Nanobody mutations against a Moniliophthora PR-1 protein

The target is pathogenesis-related protein 1 from the fungus Moniliophthora. The site combines a helical face, a neighbouring stretch of β-strand and the loops around them. The binder is a 126-residue nanobody, numbered sequentially along its chain rather than by an antibody scheme. All structures and binding effects described here come from computation, not experiment.

Target sequence: MHLNVFLPLLSLSLALAAPTPRADDSNDSWLKPHNDERANHGAGNLTWSSDLASAAQDWANQCRFQTSDSNYGENVARGSGQFAPKDAVNLWLKDKQDYNSQNPSPSSWTQIVWKSTTQLGCAQAKCPTTNGDNQQDEQTFYVCYYDPAGNVRGAYNNNVQP

Starting nanobody: EVQLLESGGGLVQAGDSLRLSCAASGRSLSKYAMGWFRQAPGKEREFVAAISWNGGRTYYADSVKGRFTISRDNAKNTVYLQMNSLKPEDTAIYYCAAFGALSFEEFTSPADADYWGQGTQVTVSS

Predicted structure:
Amino acid sequence: MHLNVFLPLLSLSLALAAPTPRADDSNDSWLKPHNDERANHGAGNLTWSSDLASAAQDWANQCRFQTSDSNYGENVARGSGQFAPKDAVNLWLKDKQDYNSQNPSPSSWTQIVWKSTTQLGCAQAKCPTTNGDNQQDEQTFYVCYYDPAGNVRGAYNNNVQP
Amino acid sequence: EVQLLESGGGLVQAGDSLRLSCAASGRSLSKYAMGWFRQAPGKEREFVAAISWNGGRTYYADSVKGRFTISRDNAKNTVYLQMNSLKPEDTAIYYCAAFGALSFEEFTSPADADYWGQGTQVTVSS
Repeated sequence: MHLNVFLPLLSLSLALAAPTPRADDSNDSWLKPHNDERANHGAGNLTWSSDLASAAQDWANQCRFQTSDSNYGENVARGSGQFAPKDAVNLWLKDKQDYNSQNPSPSSWTQIVWKSTTQLGCAQAKCPTTNGDNQQDEQTFYVCYYDPAGNVRGAYNNNVQP
Repeated sequence: EVQLLESGGGLVQAGDSLRLSCAASGRSLSKYAMGWFRQAPGKEREFVAAISWNGGRTYYADSVKGRFTISRDNAKNTVYLQMNSLKPEDTAIYYCAAFGALSFEEFTSPADADYWGQGTQVTVSS
């Protein structure tokens, strides 16, 4: 039996997963940091997929701060405050320093530079959270989908140039 | 959904070692960064250690650096905390936590954890 919810529902303003203004959500805000990194690592440019972006938005709106069980490649991030798509990509790029071509393993970075991946679609959502004292807070959940998926076992040497 | 269960706590003397384990069920831990937090009586839950999902990056609170080591065995779906040179100040309930997304806070905030274990007591007597 759950709490009495006659807290008249918090106005939807904090629970809404409304997208940010489209100018900063544009394909270029996500594509450029991906493609800049790919160029440094011998991978061709990704192109935007509105189908992947729509799927990413649907997952982001669920506010479940983890990867989905989709067959796409996937990177996710979260944080309080206002971070741009570039900042989420930079967070994922930190895994580059852990890459070892003699014993490769999957990471957020290996998906970004995966040569055979051709399409990108990303989204973000504002999600209510609780802190450790059960107080309400808000974080942004960032989701990118990649197709074809990277991080395939046995294929790192062909798809990841260090 | 992920279920986390800690074990390995107990009563020890200062200077002793303990190894805590955190076994998971539901989803593979390879999809999660993992951490250990602790809570002493009357205090807030505080960060102890964290490890990235592939084990390539580890993070430690200053108070435990050099004494504690976090590790993971994704094949066993388990995370460990090796605690050496224990002090009475390490007395706390130790909680395992899972993080489903990379965080700008680098896994040091309890608010970013998505799943928690129920905790295991560690008591260090002088």

In the starting model, the nanobody's CDR3 makes backbone hydrogen bonds to target Phe65 and Arg78, CDR1 reaches the loop from Gln66 to Asp69, and CDR2 faces the helix carrying Lys94 and Asp98. Each mutant is compared with the parent sequence, meaning the best design up to that point.

A111D, in CDR3, is predicted to destabilize the complex severely. The nanobody's Ala111 only grazes target Arg78, Thr130 and Asn131, and the aspartate mutant has no reliable modelled pose. Such marginal contacts do not explain so large a loss.

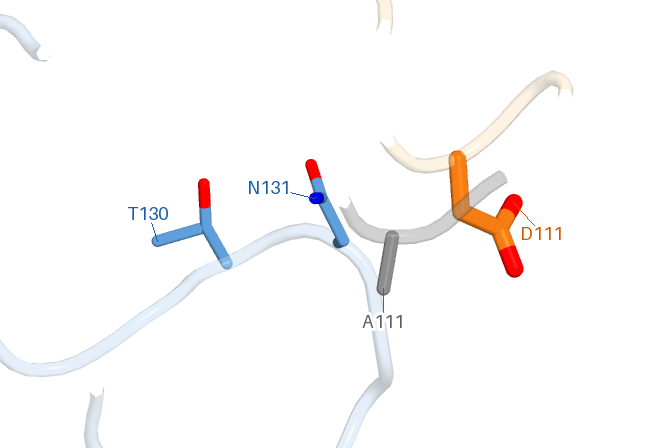
A111D near target Thr130 and Asn131, with the old side chain gray, the new one orange and target residues blue. In every panel, a dashed line is a polar contact in that particular model; the text counts only contacts that most of the models share.

With R57L, in CDR2, predicted affinity decreases sharply. Arg57 rests against target Lys94 and Asp98, close to the lysine's positive charge. Leucine removes that possible repulsion, yet the mutant cannot be placed with confidence. Arginine's reach and polarity may matter more on this charged helix.

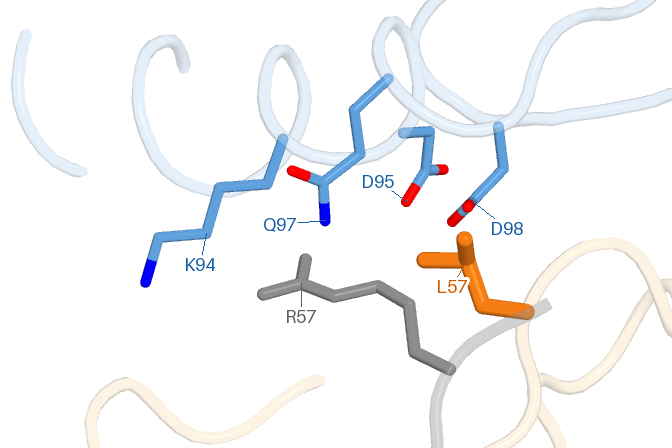
R57L beside target Lys94, Asp95, Gln97 and Asp98.

G100A, in CDR3, greatly reduces predicted binding. Gly100 lightly brushes target Phe65, Gln66, Thr67 and Val76, and with alanine no dependable pose emerges. There may be no room for a methyl group, or the loop may need backbone angles that favor glycine.

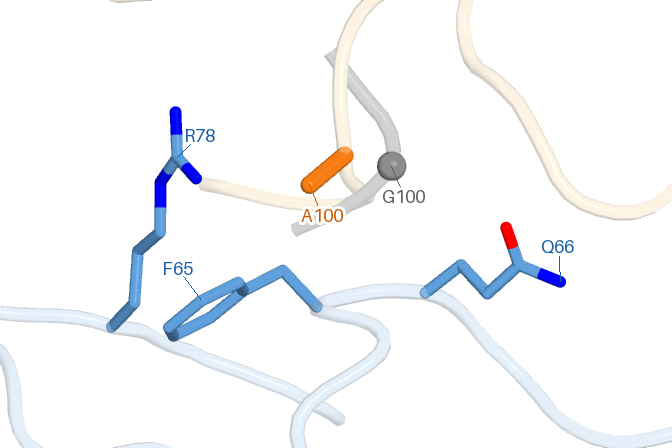
G100A with target Phe65, Gln66 and Arg78.

L102Q, also in CDR3, is predicted to stabilize the complex substantially. Leu102 lies against target Leu91 and Trp92 and pairs its backbone with that of Arg78. Gln102 keeps these contacts, meets Ala77 and extends the backbone pairing to Val76. Glutamine probably preserves useful packing while its amide suits the polar surroundings, letting the loop settle along the strand. This mutant becomes the parent sequence.

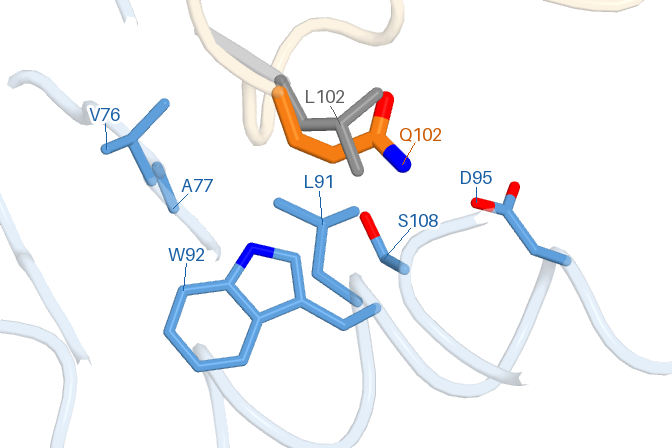
L102Q among target Val76, Ala77, Leu91, Trp92, Asp95 and Ser108.

Predicted binding is improved by N54T, in CDR2. Asn54 only skims target Asp98 and the loop from Ser105 to Ser107, whereas Thr54 hydrogen-bonds to Asp98 and sits against it and Ser107. Nearby, the nanobody's Trp53 gains a hydrogen bond to Asp95 and contact with Ser108, and its Arg57 bonds to the Lys94 backbone. The benefit may therefore lie in how the whole loop is seated. N54T is carried forward.

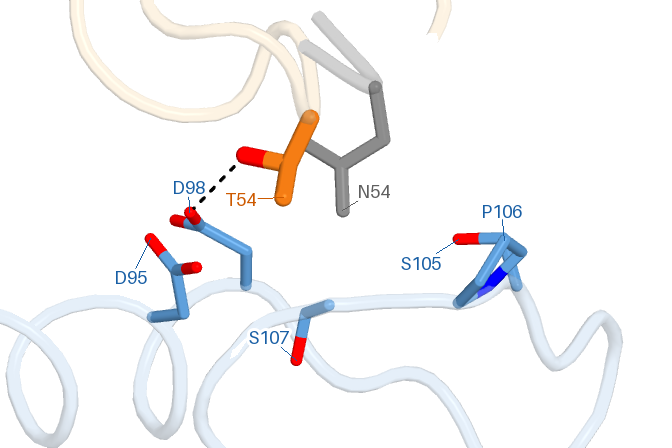
N54T with target Asp95, Asp98, Ser105, Pro106 and Ser107.

A111G leaves predicted binding essentially unchanged. Alanine and glycine alike make only glancing contact with target Arg78 and Asn131, so the methyl group seems to contribute little. The parent sequence keeps alanine.

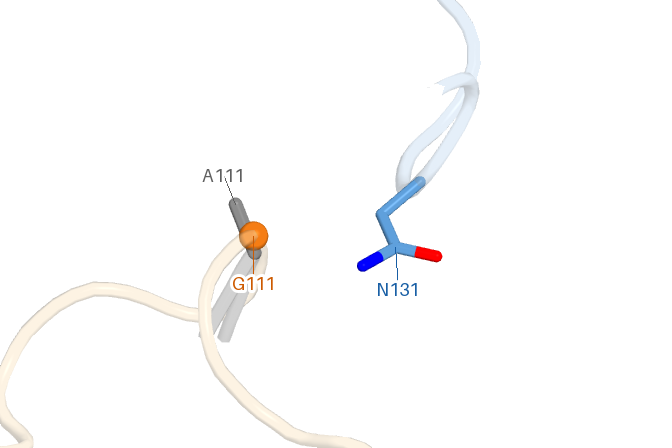
A111G next to target Asn131.

For W53Y, in CDR2, predicted affinity decreases. Trp53 hydrogen-bonds to target Asp95 and lies over Ser107 and Ser108. Tyrosine still bonds to Asp95 and adds hydrogen bonds to Ser108, but the nanobody's distant Arg27 loses one to Thr67. The local contacts offer no clear explanation, though the broader indole may hold the nanobody in a better orientation. Tryptophan stays.

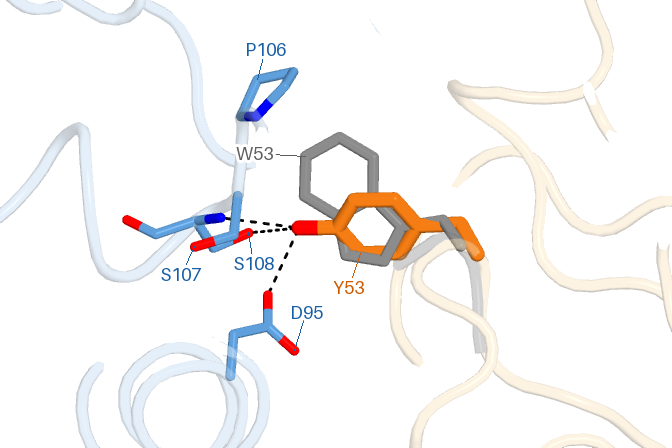
W53Y with target Asp95, Pro106, Ser107 and Ser108.

R57Y is predicted to destabilize the complex strongly. In the current parent sequence, Arg57 forms salt bridges with target Asp95 and Asp98, bonds to the Lys94 backbone and lies along Lys94 and Gln97. Tyrosine still touches the helix but makes none of those polar links, and the nanobody's Trp53 loses its hold on Asp95 and Ser108. A neutral ring seems a poor substitute for a positive charge beside these aspartates.

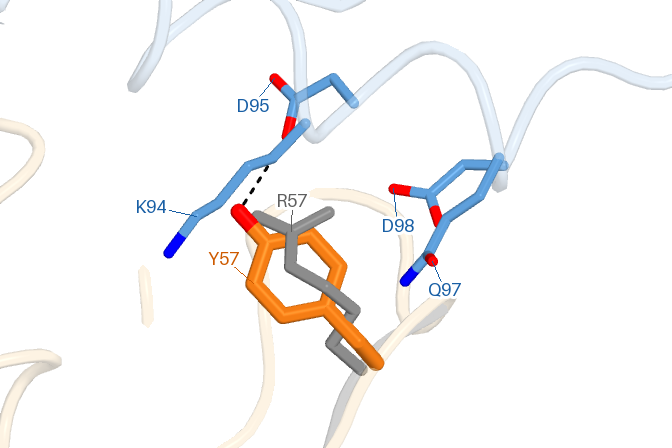
R57Y against target Lys94, Asp95, Gln97 and Asp98.

With F104R, in CDR3, predicted affinity increases. Phe104 pairs its backbone with target Arg78 and nestles among Arg78, Gly79, Phe83, Asp87, Ala88, Leu91 and Tyr142. Arginine gives this up and hydrogen-bonds to the backbone of Ser80 and Gln82. Elsewhere, the nanobody's Glu106 gains packing against Lys94, while Trp53 loses contact with Ser108, and Arg57 and Gln102 lose hydrogen bonds to Lys94 and Asp95, respectively. The net gain is hard to read from these trades, but exposed loop carbonyls are natural partners for a guanidinium group. F104R joins the parent sequence.

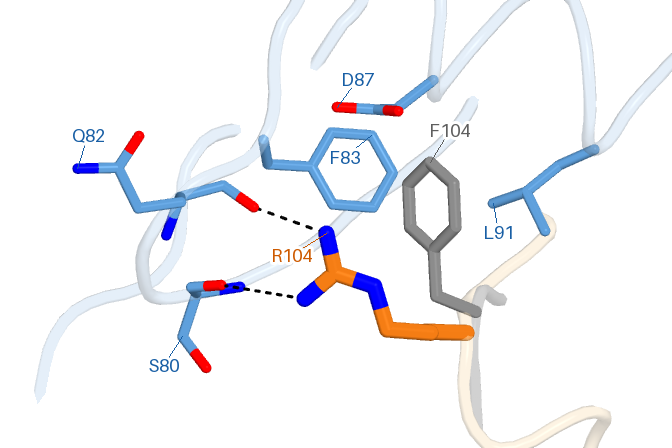
F104R, with the old binder laid onto the new pose, near target Ser80, Gln82, Phe83, Asp87 and Leu91.

Predicted binding is drastically reduced by D112K, in CDR3. Asp112 engages target Arg78 through a salt bridge, a backbone hydrogen bond and packing, and also bonds to Gln139. The lysine mutant yields no trustworthy pose, most likely because it replaces an attraction to Arg78 with a repulsion.

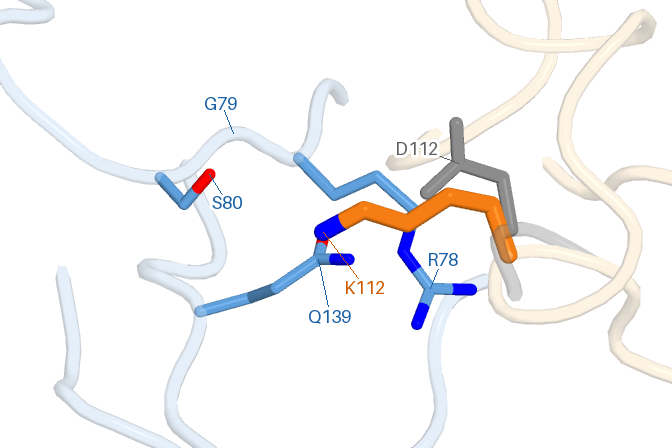
D112K, with the mutant laid onto the earlier design's pose, near target Arg78, Gly79, Ser80 and Gln139.

A111D, now made in the current parent sequence, has no appreciable effect on predicted affinity. Where alanine grazes target Arg78, aspartate leans on Asn131 and hydrogen-bonds to the Gly132 backbone. The contrast with its earlier result suggests that tolerance here depends on the rest of the interface. Alanine is retained.

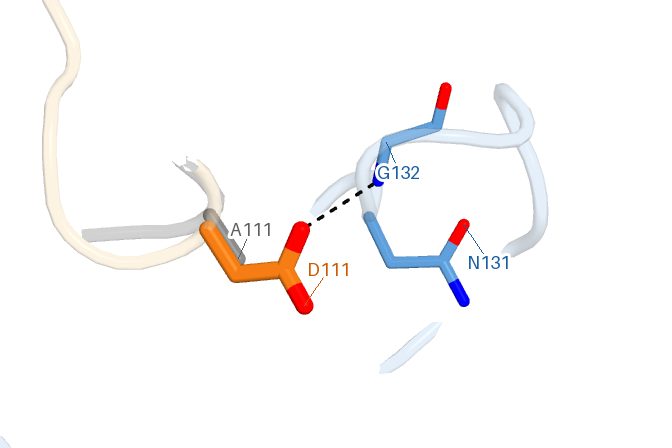
A111D beside target Asn131 and Gly132.

R104W is predicted to destabilize the complex. Tryptophan contacts target Phe83 but gives up arginine's hydrogen bonds to the Ser80 and Gln82 backbone. Both aromatic residues thus trail arginine, which suggests that bonding to this loop is worth more than ring packing.

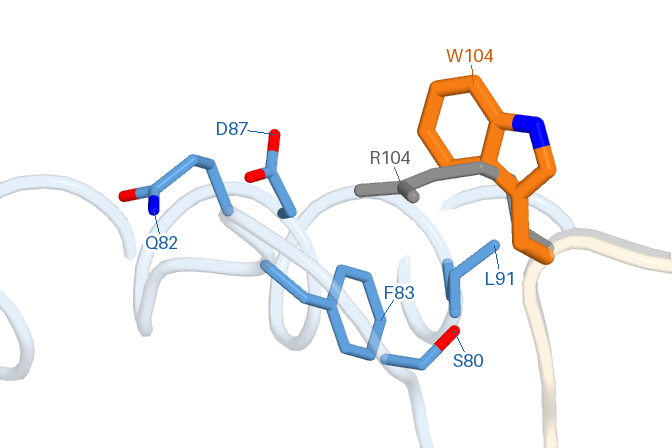
R104W with target Ser80, Gln82, Phe83, Asp87 and Leu91.

R27V, in CDR1, causes a large decrease in predicted affinity. Arg27 hydrogen-bonds to the side chain and backbone of target Thr67 and forms a salt bridge with Asp69, while valine makes no lasting contact. The nanobody's Lys31 picks up Asp69, but its Glu1, Ala101 and Tyr115 lose interactions with Arg64, Phe65 and Gln66, respectively. Arg27 appears to secure this whole edge of the interface.

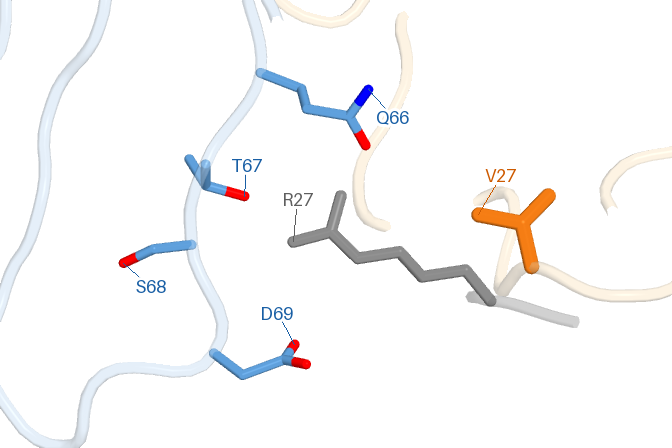
R27V facing target Gln66, Thr67, Ser68 and Asp69.

Predicted binding is about the same with D114E, in CDR3. Either acid rests on target Phe65 and forms a salt bridge with Arg78, so the extra methylene is apparently easy to accommodate. The parent sequence keeps aspartate.

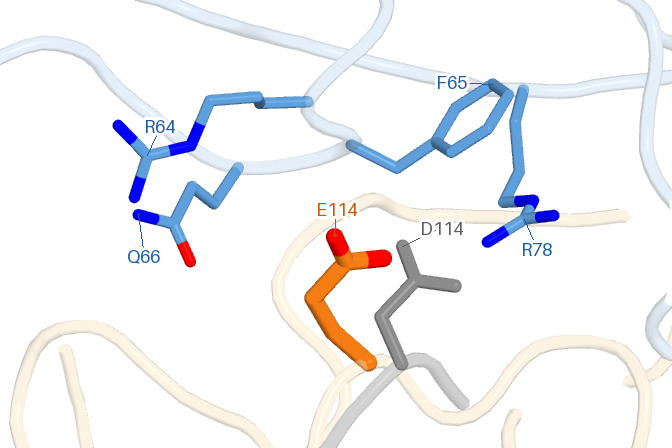
D114E with target Arg64, Phe65, Gln66 and Arg78.

When R57L is repeated in the current parent sequence, predicted binding is reduced, though less steeply than before. Leucine touches target Gln97 and Asp98 but forfeits the salt bridges to Asp95 and Asp98. The nanobody's Gln102 regains a hydrogen bond to Asp95, which seems insufficient to replace the charge.

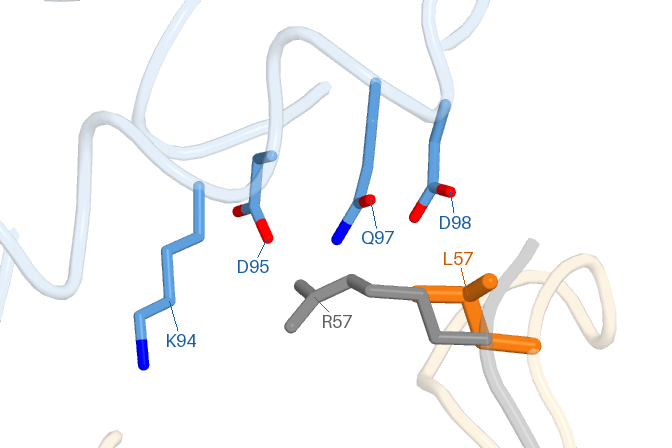
R57L alongside target Lys94, Asp95, Gln97 and Asp98.

T54E is predicted to leave the stability of the complex roughly unchanged. Glutamate drops threonine's hydrogen bond and packing with target Asp98 and lies against Pro106 instead. That bond therefore looks dispensable, and the longer side chain may simply steer its charge away from the aspartate. Threonine stays.

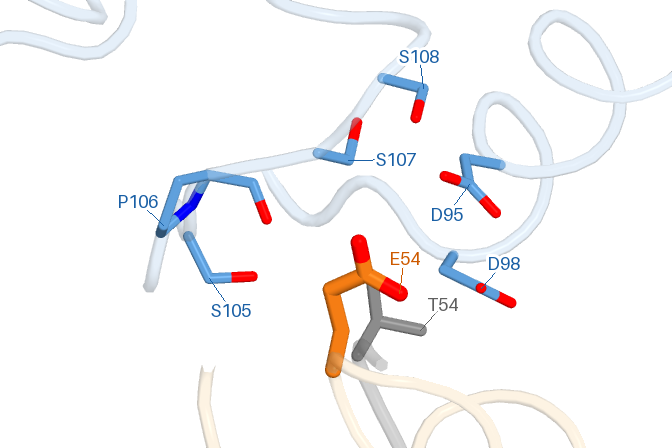
T54E near target Asp95, Asp98 and the loop from Ser105 to Ser108.

The best design overall is N54T/L102Q/F104R. Its interface is modelled with confidence, and its predicted binding is greatly improved over that of the starting nanobody.

Final sequence: EVQLLESGGGLVQAGDSLRLSCAASGRSLSKYAMGWFRQAPGKEREFVAAISWTGGRTYYADSVKGRFTISRDNAKNTVYLQMNSLKPEDTAIYYCAAFGAQSREEFTSPADADYWGQGTQVTVSS

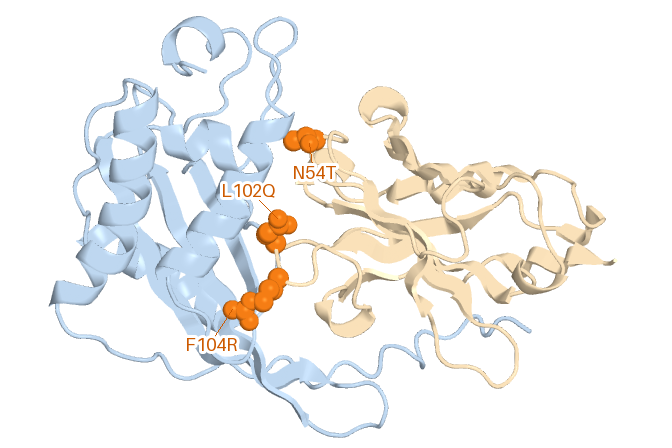
The final complex, with the target pale blue, the nanobody pale orange and the side chains that differ from the start as orange spheres.

The predictions favor a binder that pairs its CDR3 backbone with the target's strand and matches the charges around it. In the middle of the interface, that means glycine at nanobody position 100, glutamine at 102 along target Val76 to Arg78, and arginine at 104 to bond to the Ser80 and Gln82 backbone. Target Arg78 is best met by acidic side chains, with aspartate at 112 and either aspartate or glutamate at 114. On the flanks, the models favor arginine at 27 for target Thr67 and Asp69, and arginine at 57 for Asp95 and Asp98. Tryptophan is preferred to tyrosine at 53, and threonine or glutamate serves at 54. Position 111 offers no predicted gain and accepts aspartate only in the later background. The predictions argue against adding bulk at 100, putting aromatic rings at 104, placing a positive charge at 112, or exchanging the arginines at 27 and 57 for hydrophobic residues.